Interviewer: The target is a bacterial acylphosphatase, with this sequence: MRDRAARRGLISGRVQGVYYRESTRQQAQRLGVTGWVRNLADGRVECHLEGSVEALTHMERWLWQGPTAAQVTGVVLEEVACEGLTDFQVRRKDA

The starting minibinder is: SALIEEAEYVLEDMEDIAKTPPPEVIRLMRRHARRLIRRLRRSRSRRERRVGRFLRRRLRAFMRRHGGPDLLDDDQ

Predicted structure:
């Protein structure tokens, strides 16, 4: 039986102003991944992902692609403690 | 309000838009904003209806600046 896991990370590249956050939410919803995504002031996107290890693996692969307009140059994820999130949110920069 | 929170990040995306946004990005943002405006305008909440009107004004300005779906094929 697979346990629920969590990963927190940073996405680099042309990832802001290309609908990346909402596209991420939609993909997370399809995969049953909960968490959040937000833009950072330095131009990166930060995310927190919770789900099965299988779902997180698929989600990471998608983060490297992003929406068509994105140009992803880096995805760095690390394992973190689950927060028990029940949905996937797009958050603002100062949240 | 979940609707107000959604409106806030849609507004942020319009502010953060690339200088020359791809037509697909413009179409997706317009579609999302229009759907959200309809939900806000139908709300029983006065605050949500006011946010809907504000978002509509910001979407119009965004579309004038970036050409919108009707202009995606003719200017670019």

All structures and outcomes here are computational predictions, not measurements.

If E12D were made, would binding to the target suffer?

Designer: Yes, predicted binding would suffer. Glu12, in the binder's first helix, forms a salt bridge with target Arg21, rests against target Arg92 and Lys93, and hydrogen-bonds to that lysine's backbone. With aspartate, the binder cannot be placed reliably. The charge is the same, so reach probably matters.

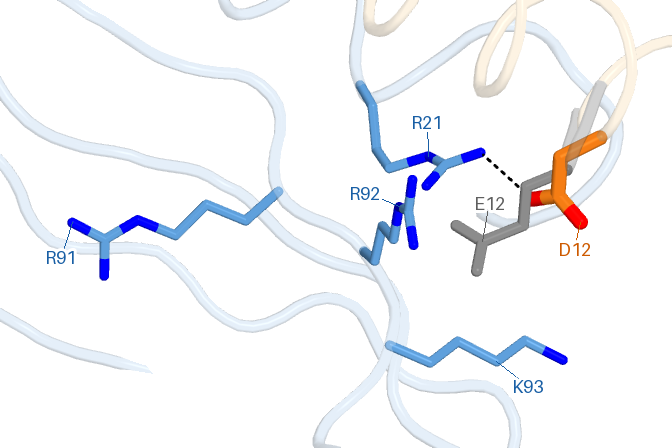
E12D is shown with the old side chain in gray, the new one in orange, and target Arg21, Arg92 and Lys93 in blue. Throughout, dashed lines are the polar contacts of just the one model drawn; some don't hold up in repeat predictions, and the text doesn't count them.

Interviewer: Would the D16A variant lose grip on the target?

Designer: Yes, its modelled grip would loosen. A turn further along, binder Asp16 hydrogen-bonds to target Asn39 and pairs with target Lys93. Alanine can do neither, which may be why the binding arrangement becomes uncertain.

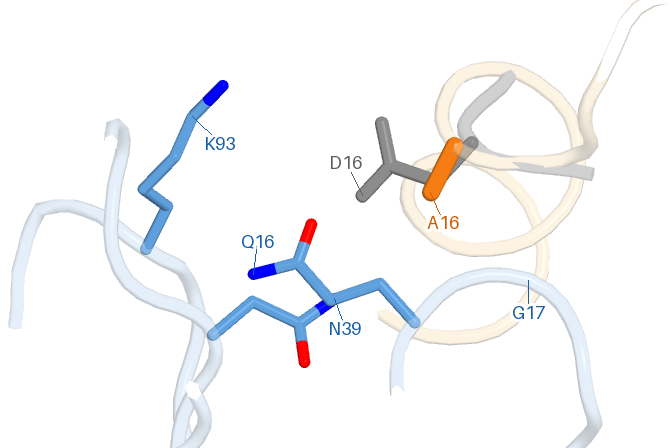
D16A is shown with target Asn39 and Lys93.

Interviewer: What's the binding outcome of V25A?

Designer: A predicted improvement, making this the running best. In the binder's second helix, alanine keeps valine's contact with target Val18, while binder Asp13 and Ile17 now settle against target Tyr19. The smaller side chain may allow closer seating, although binder Glu6 also comes near the like-charged target Glu22.

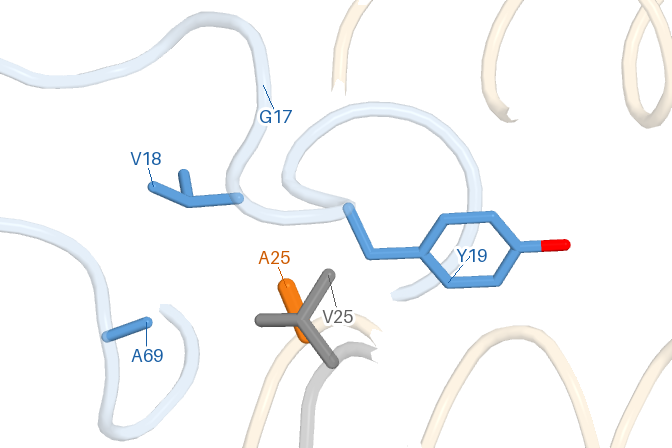
V25A is shown with target Val18 and Tyr19.

Interviewer: Compared with the running best, does L28K improve binding?

Designer: No, predicted binding declines. Both leucine and lysine at this second-helix position touch target Tyr19, but binder Ile17 loses its contact with that residue. The aromatic ring probably prefers a nonpolar neighbour to a charged one.

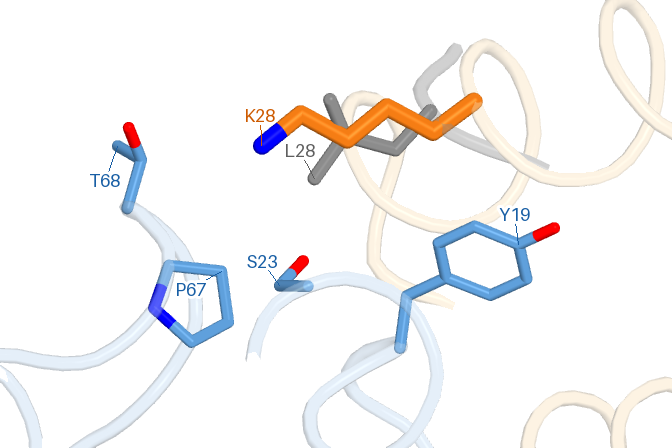
L28K is shown with target Tyr19, Ser23, Pro67 and Thr68.

Interviewer: Can the E12W+D13Q+I17L variant out-bind the running best?

Designer: No, it is predicted to fall far short. It removes the first-helix acids that pair with target Arg21 and reshapes binder Ile17, which lies against target Gly17 and Tyr19. No dependable placement emerges. Lost charge pairing is a plausible cause, but the edits' effects cannot be separated.

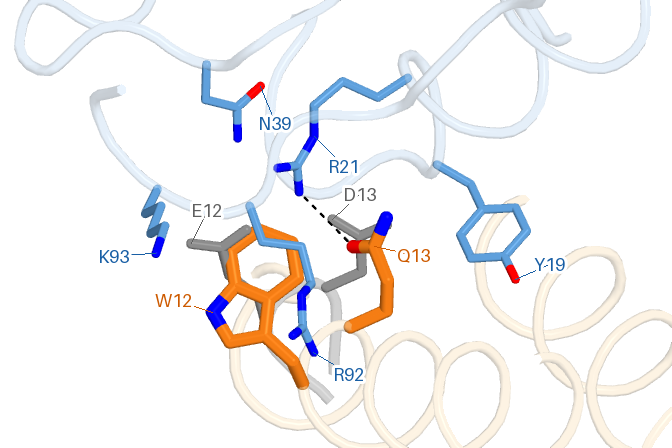
E12W and D13Q are shown with target Tyr19, Arg21 and Lys93.

Interviewer: Does T20D leave binding unchanged?

Designer: No, computed binding goes up, and T20D joins V25A in the running best. Thr20, in the binder's loop, only grazes target Arg14 and Gly17, and aspartate makes no consistent contact. Attraction to the positive arginine is possible, but the contacts here don't explain the gain.

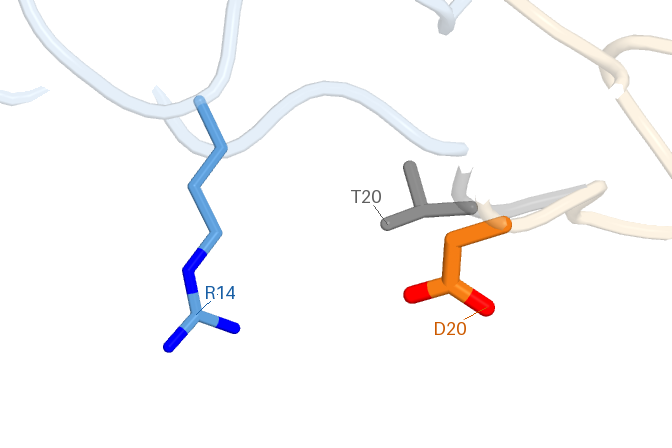
T20D is shown with target Arg14.

Interviewer: If E6D were made, would binding suffer?

Designer: Yes, predicted binding would suffer badly. Glu6, in the binder's first helix, sits near the negative target Glu22, whereas aspartate forms a salt bridge with target Arg25. That looks favorable, so the contacts don't account for the loss.

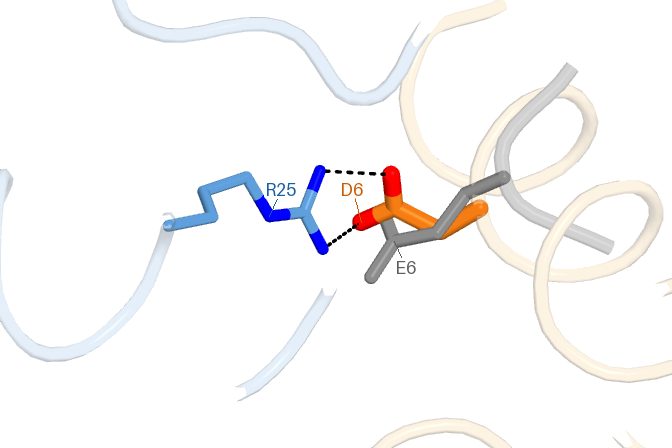
E6D is shown with target Arg25.

Interviewer: Would the Y9L+P22E+Q76D variant lose grip?

Designer: Yes, its modelled grip would loosen greatly. Binder Tyr9 hydrogen-bonds to target Glu22 and leans on target Val90; leucine gives up the bond and lies along target Val90, Arg91 and Arg92. Glutamate at binder position 22 gains a salt bridge to target Arg14 but lacks proline's rigidity. Binder position 76 has no lasting contact either way. No single edit can be blamed.

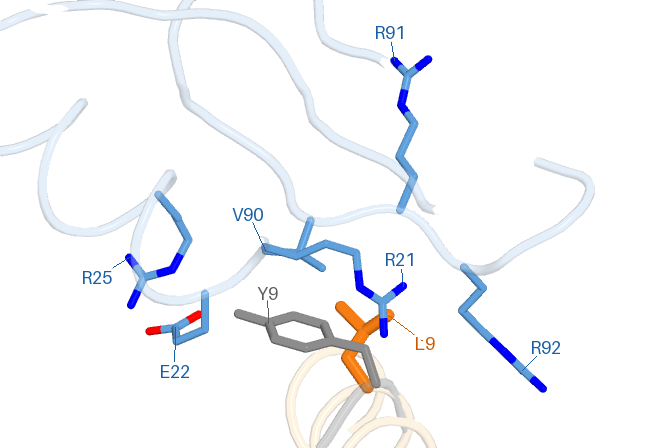
Y9L is shown with target Glu22, Val90, Arg91 and Arg92.

Interviewer: What's the binding outcome of E8R+E12Q+A25D?

Designer: A large predicted reduction, with the binder's position left unresolved. Binder Glu8 and Glu12 pair with target Arg92 and Arg21 respectively, and the edits reverse one charge and erase the other. A25D also puts an acid where alanine meets the nonpolar target Val18. Any of these could contribute.

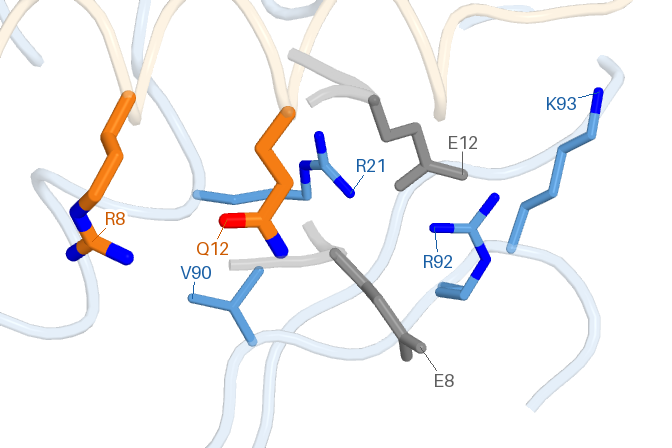
E12Q and E8R are shown with target Arg21, Arg92 and Lys93.

Interviewer: Does H32N improve on the running best?

Designer: No, expected binding declines sharply. His32, in the binder's second helix, hydrogen-bonds to target Tyr19 and nestles against it and target Glu22. Asparagine yields no trustworthy bound arrangement. It is polar too, but probably cannot replace the ring's reach and packing surface.

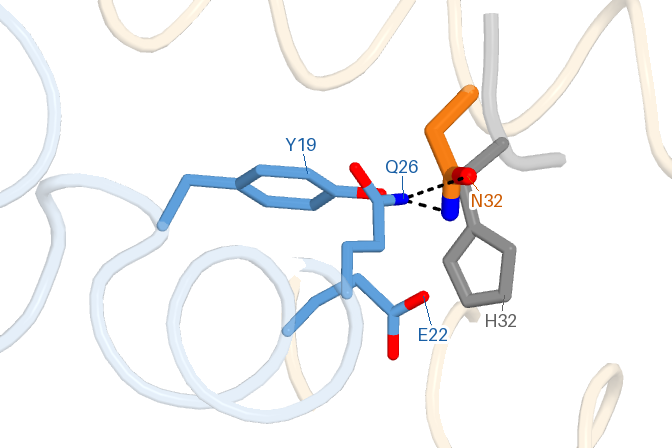
H32N is shown with target Tyr19, Glu22 and Gln26.

Interviewer: Can E12Q+E24S+M29W out-bind the running best?

Designer: No, it falls far short in the prediction. Binder Ser24 and Trp29 keep their predecessors' contacts with target Thr68 and Tyr19, but neutral binder Gln12 only brushes target Arg21 and Arg92. Neighbouring contacts shift too, and binder Tyr9 loses its hydrogen bond. The missing salt bridge at position 12 is a likely contributor, though this variant doesn't isolate it.

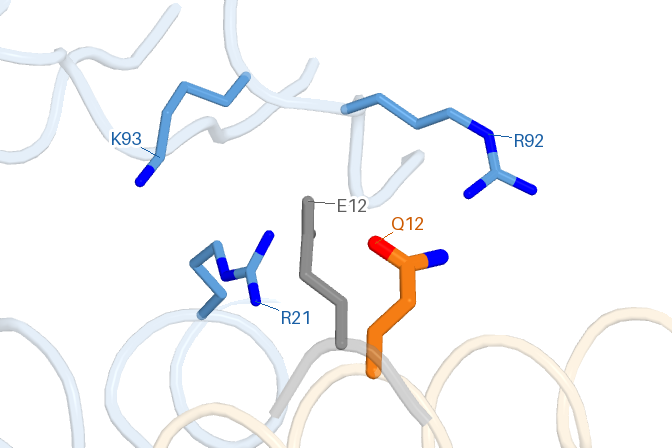
E12Q is shown with target Arg21, Arg92 and Lys93.

Interviewer: Does E8W leave binding unchanged?

Designer: No, computed binding goes down. Glu8, in the binder's first helix, both lies against target Arg92 and pairs with its charge. Tryptophan keeps only the packing, which apparently doesn't compensate here.

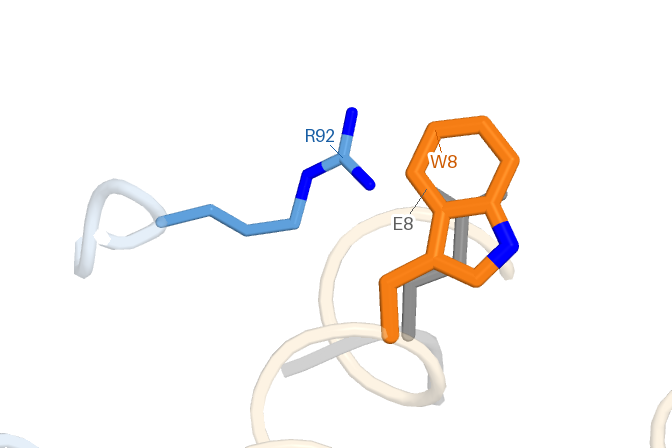
E8W is shown with target Arg92.

Interviewer: If V10I were made, would binding suffer?

Designer: Yes, predicted binding would suffer greatly. Valine and isoleucine at this first-helix position both just skim target Tyr19, so the contacts offer no explanation. Extra bulk might disturb the binder's own packing.

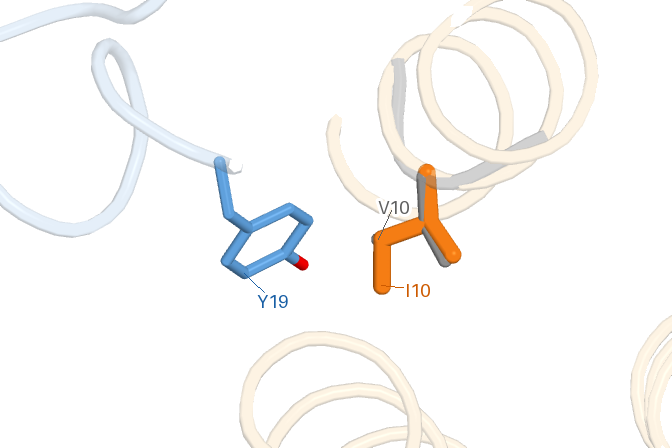
V10I is shown with target Tyr19.

Interviewer: Would the P22S variant lose grip on the target?

Designer: Yes, its grip is expected to loosen. Pro22, in the binder's loop, sits against target Ala69, while serine makes only glancing contact there and with target Arg14. Proline's ring probably supplies both a nonpolar surface and a steadier loop.

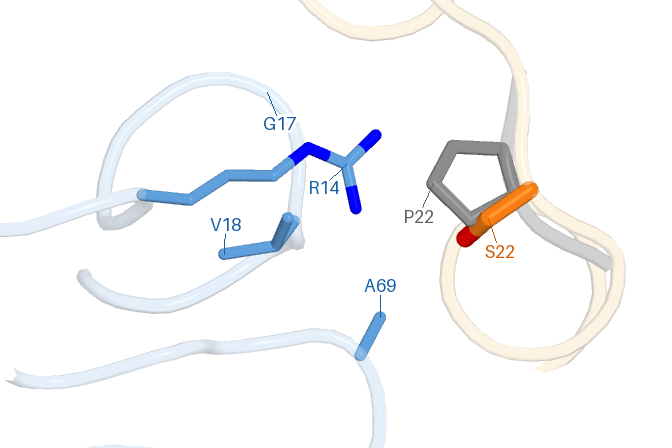
P22S is shown with target Arg14 and Ala69.

Interviewer: What's the binding outcome of M29H?

Designer: A predicted reduction. In the second helix, histidine keeps methionine's contact with target Tyr19 and adds target Val18, while the binder's loop gains contacts with target Arg14. However, binder Asp13 comes away from target Tyr19, and binder Ile17 from target Gly17. Flexible, nonpolar methionine may seat the helices better.

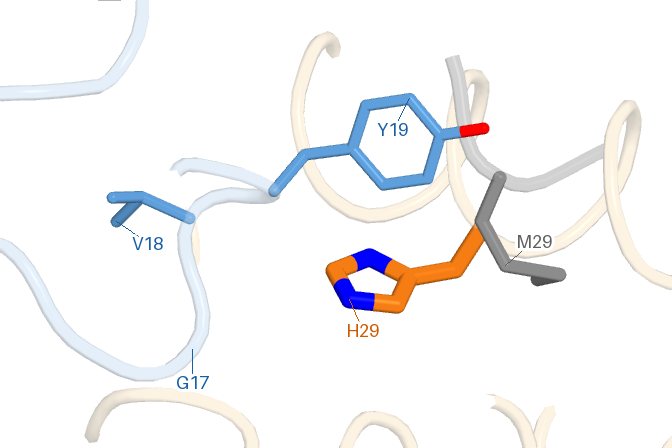
M29H is shown with target Gly17, Val18 and Tyr19.

Interviewer: Compared with the running best, does E8F improve binding?

Designer: No, modelled binding declines. Like tryptophan, phenylalanine rests on target Arg92 without glutamate's salt bridge. Binder Pro22 and Met29 gain contacts, while binder Asp13 leaves target Tyr19. Both aromatic variants suggest that this arginine benefits from an acidic partner.

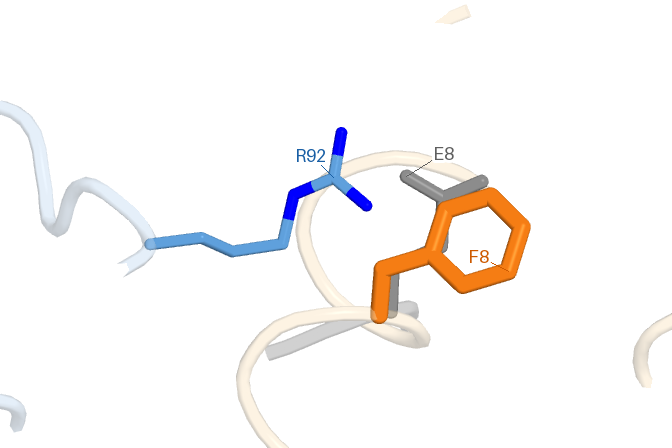
E8F is shown with target Arg92.

Interviewer: Can Y9F+D13S+P22L out-bind the running best?

Designer: No, it is predicted to trail by a wide margin. Binder Phe9 packs broadly but lacks the hydroxyl for bonding to target Glu22. Serine loses binder Asp13's salt bridge to target Arg21, although binder Asp16 picks one up. Binder Leu22 meets target Arg14 instead of Ala69. The blame could be shared.

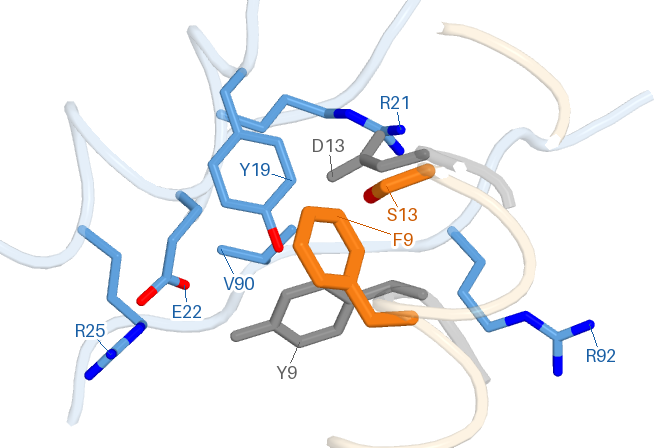
Y9F and D13S are shown with target Tyr19, Arg21, Glu22 and Val90.

Interviewer: Does E6D+E8Y+Y9V leave binding unchanged?

Designer: No, predicted binding goes up, and all three edits are kept. Binder Asp6 pairs with target Arg25, replacing a like-charge approach to target Glu22. Binder Val9 loses tyrosine's hydrogen bond but still touches target Val90. Binder Tyr8 lies against target Arg92, whose salt bridge passes from binder position 8 to Glu5.

E6D alone and other aromatics at position 8 fare worse, so context seems to matter. Perhaps the smaller valine lets the first helix resettle, but the credit belongs to the combination.

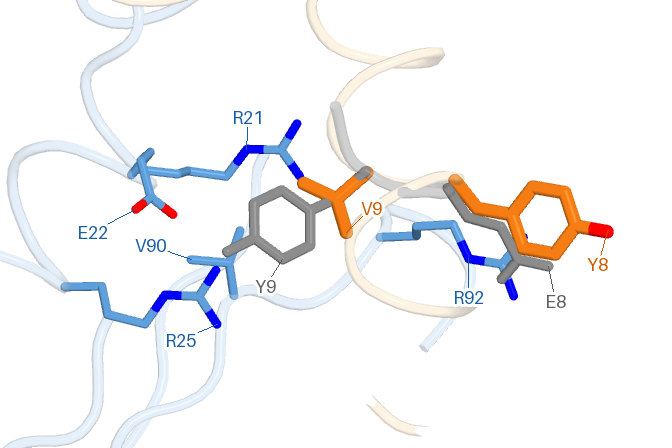
Y9V and E8Y are shown with target Glu22, Arg25, Val90 and Arg92.

Interviewer: Which design is best overall?

Designer: The one carrying E6D+E8Y+Y9V+T20D+A25 in place of Val25, that is, the last combination on top of V25A and T20D. It is predicted to bind far better than the start, with a confidently modelled interface in which binder Asp20 now makes a salt bridge and a backbone hydrogen bond with target Arg14.

Its sequence is: SALIEDAYVVLEDMEDIAKDPPPEAIRLMRRHARRLIRRLRRSRSRRERRVGRFLRRRLRAFMRRHGGPDLLDDDQ

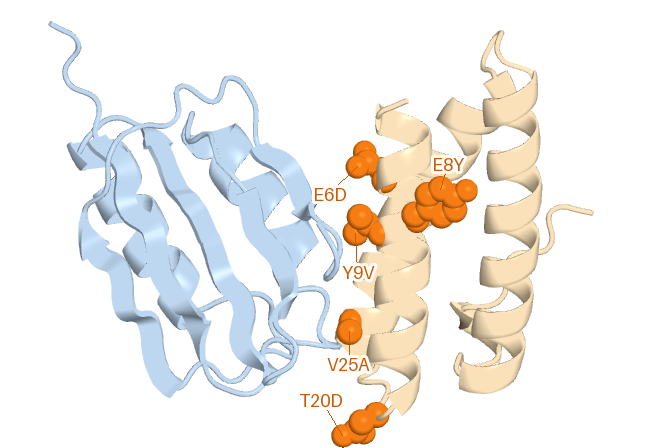
The final complex is shown with the target in pale blue, the binder in pale orange, and side chains that differ from the start as orange spheres.

Interviewer: What does this target want from a binder?

Designer: The predictions favor an acidic first helix: long Glu12 with Asp13 facing target Arg21, Asp16 bonding to target Asn39, and an acid within reach of target Arg92. In the binder's loop, they favor Asp20 near target Arg14 and rigid Pro22 against target Ala69. In its second helix, they favor small Ala25 on target Val18, with nonpolar Leu28 and Met29 and hydrogen-bonding His32 around target Tyr19.

They disfavor shortening binder Glu12, stripping Asp16 of its acid, enlarging Val10, swapping His32 for asparagine, or making positions 28 and 29 polar. Binder Asp6, Tyr8 and Val9 are favored as a set, so neighbouring edits are best judged together, and a new salt bridge alone is no assurance of better predicted binding.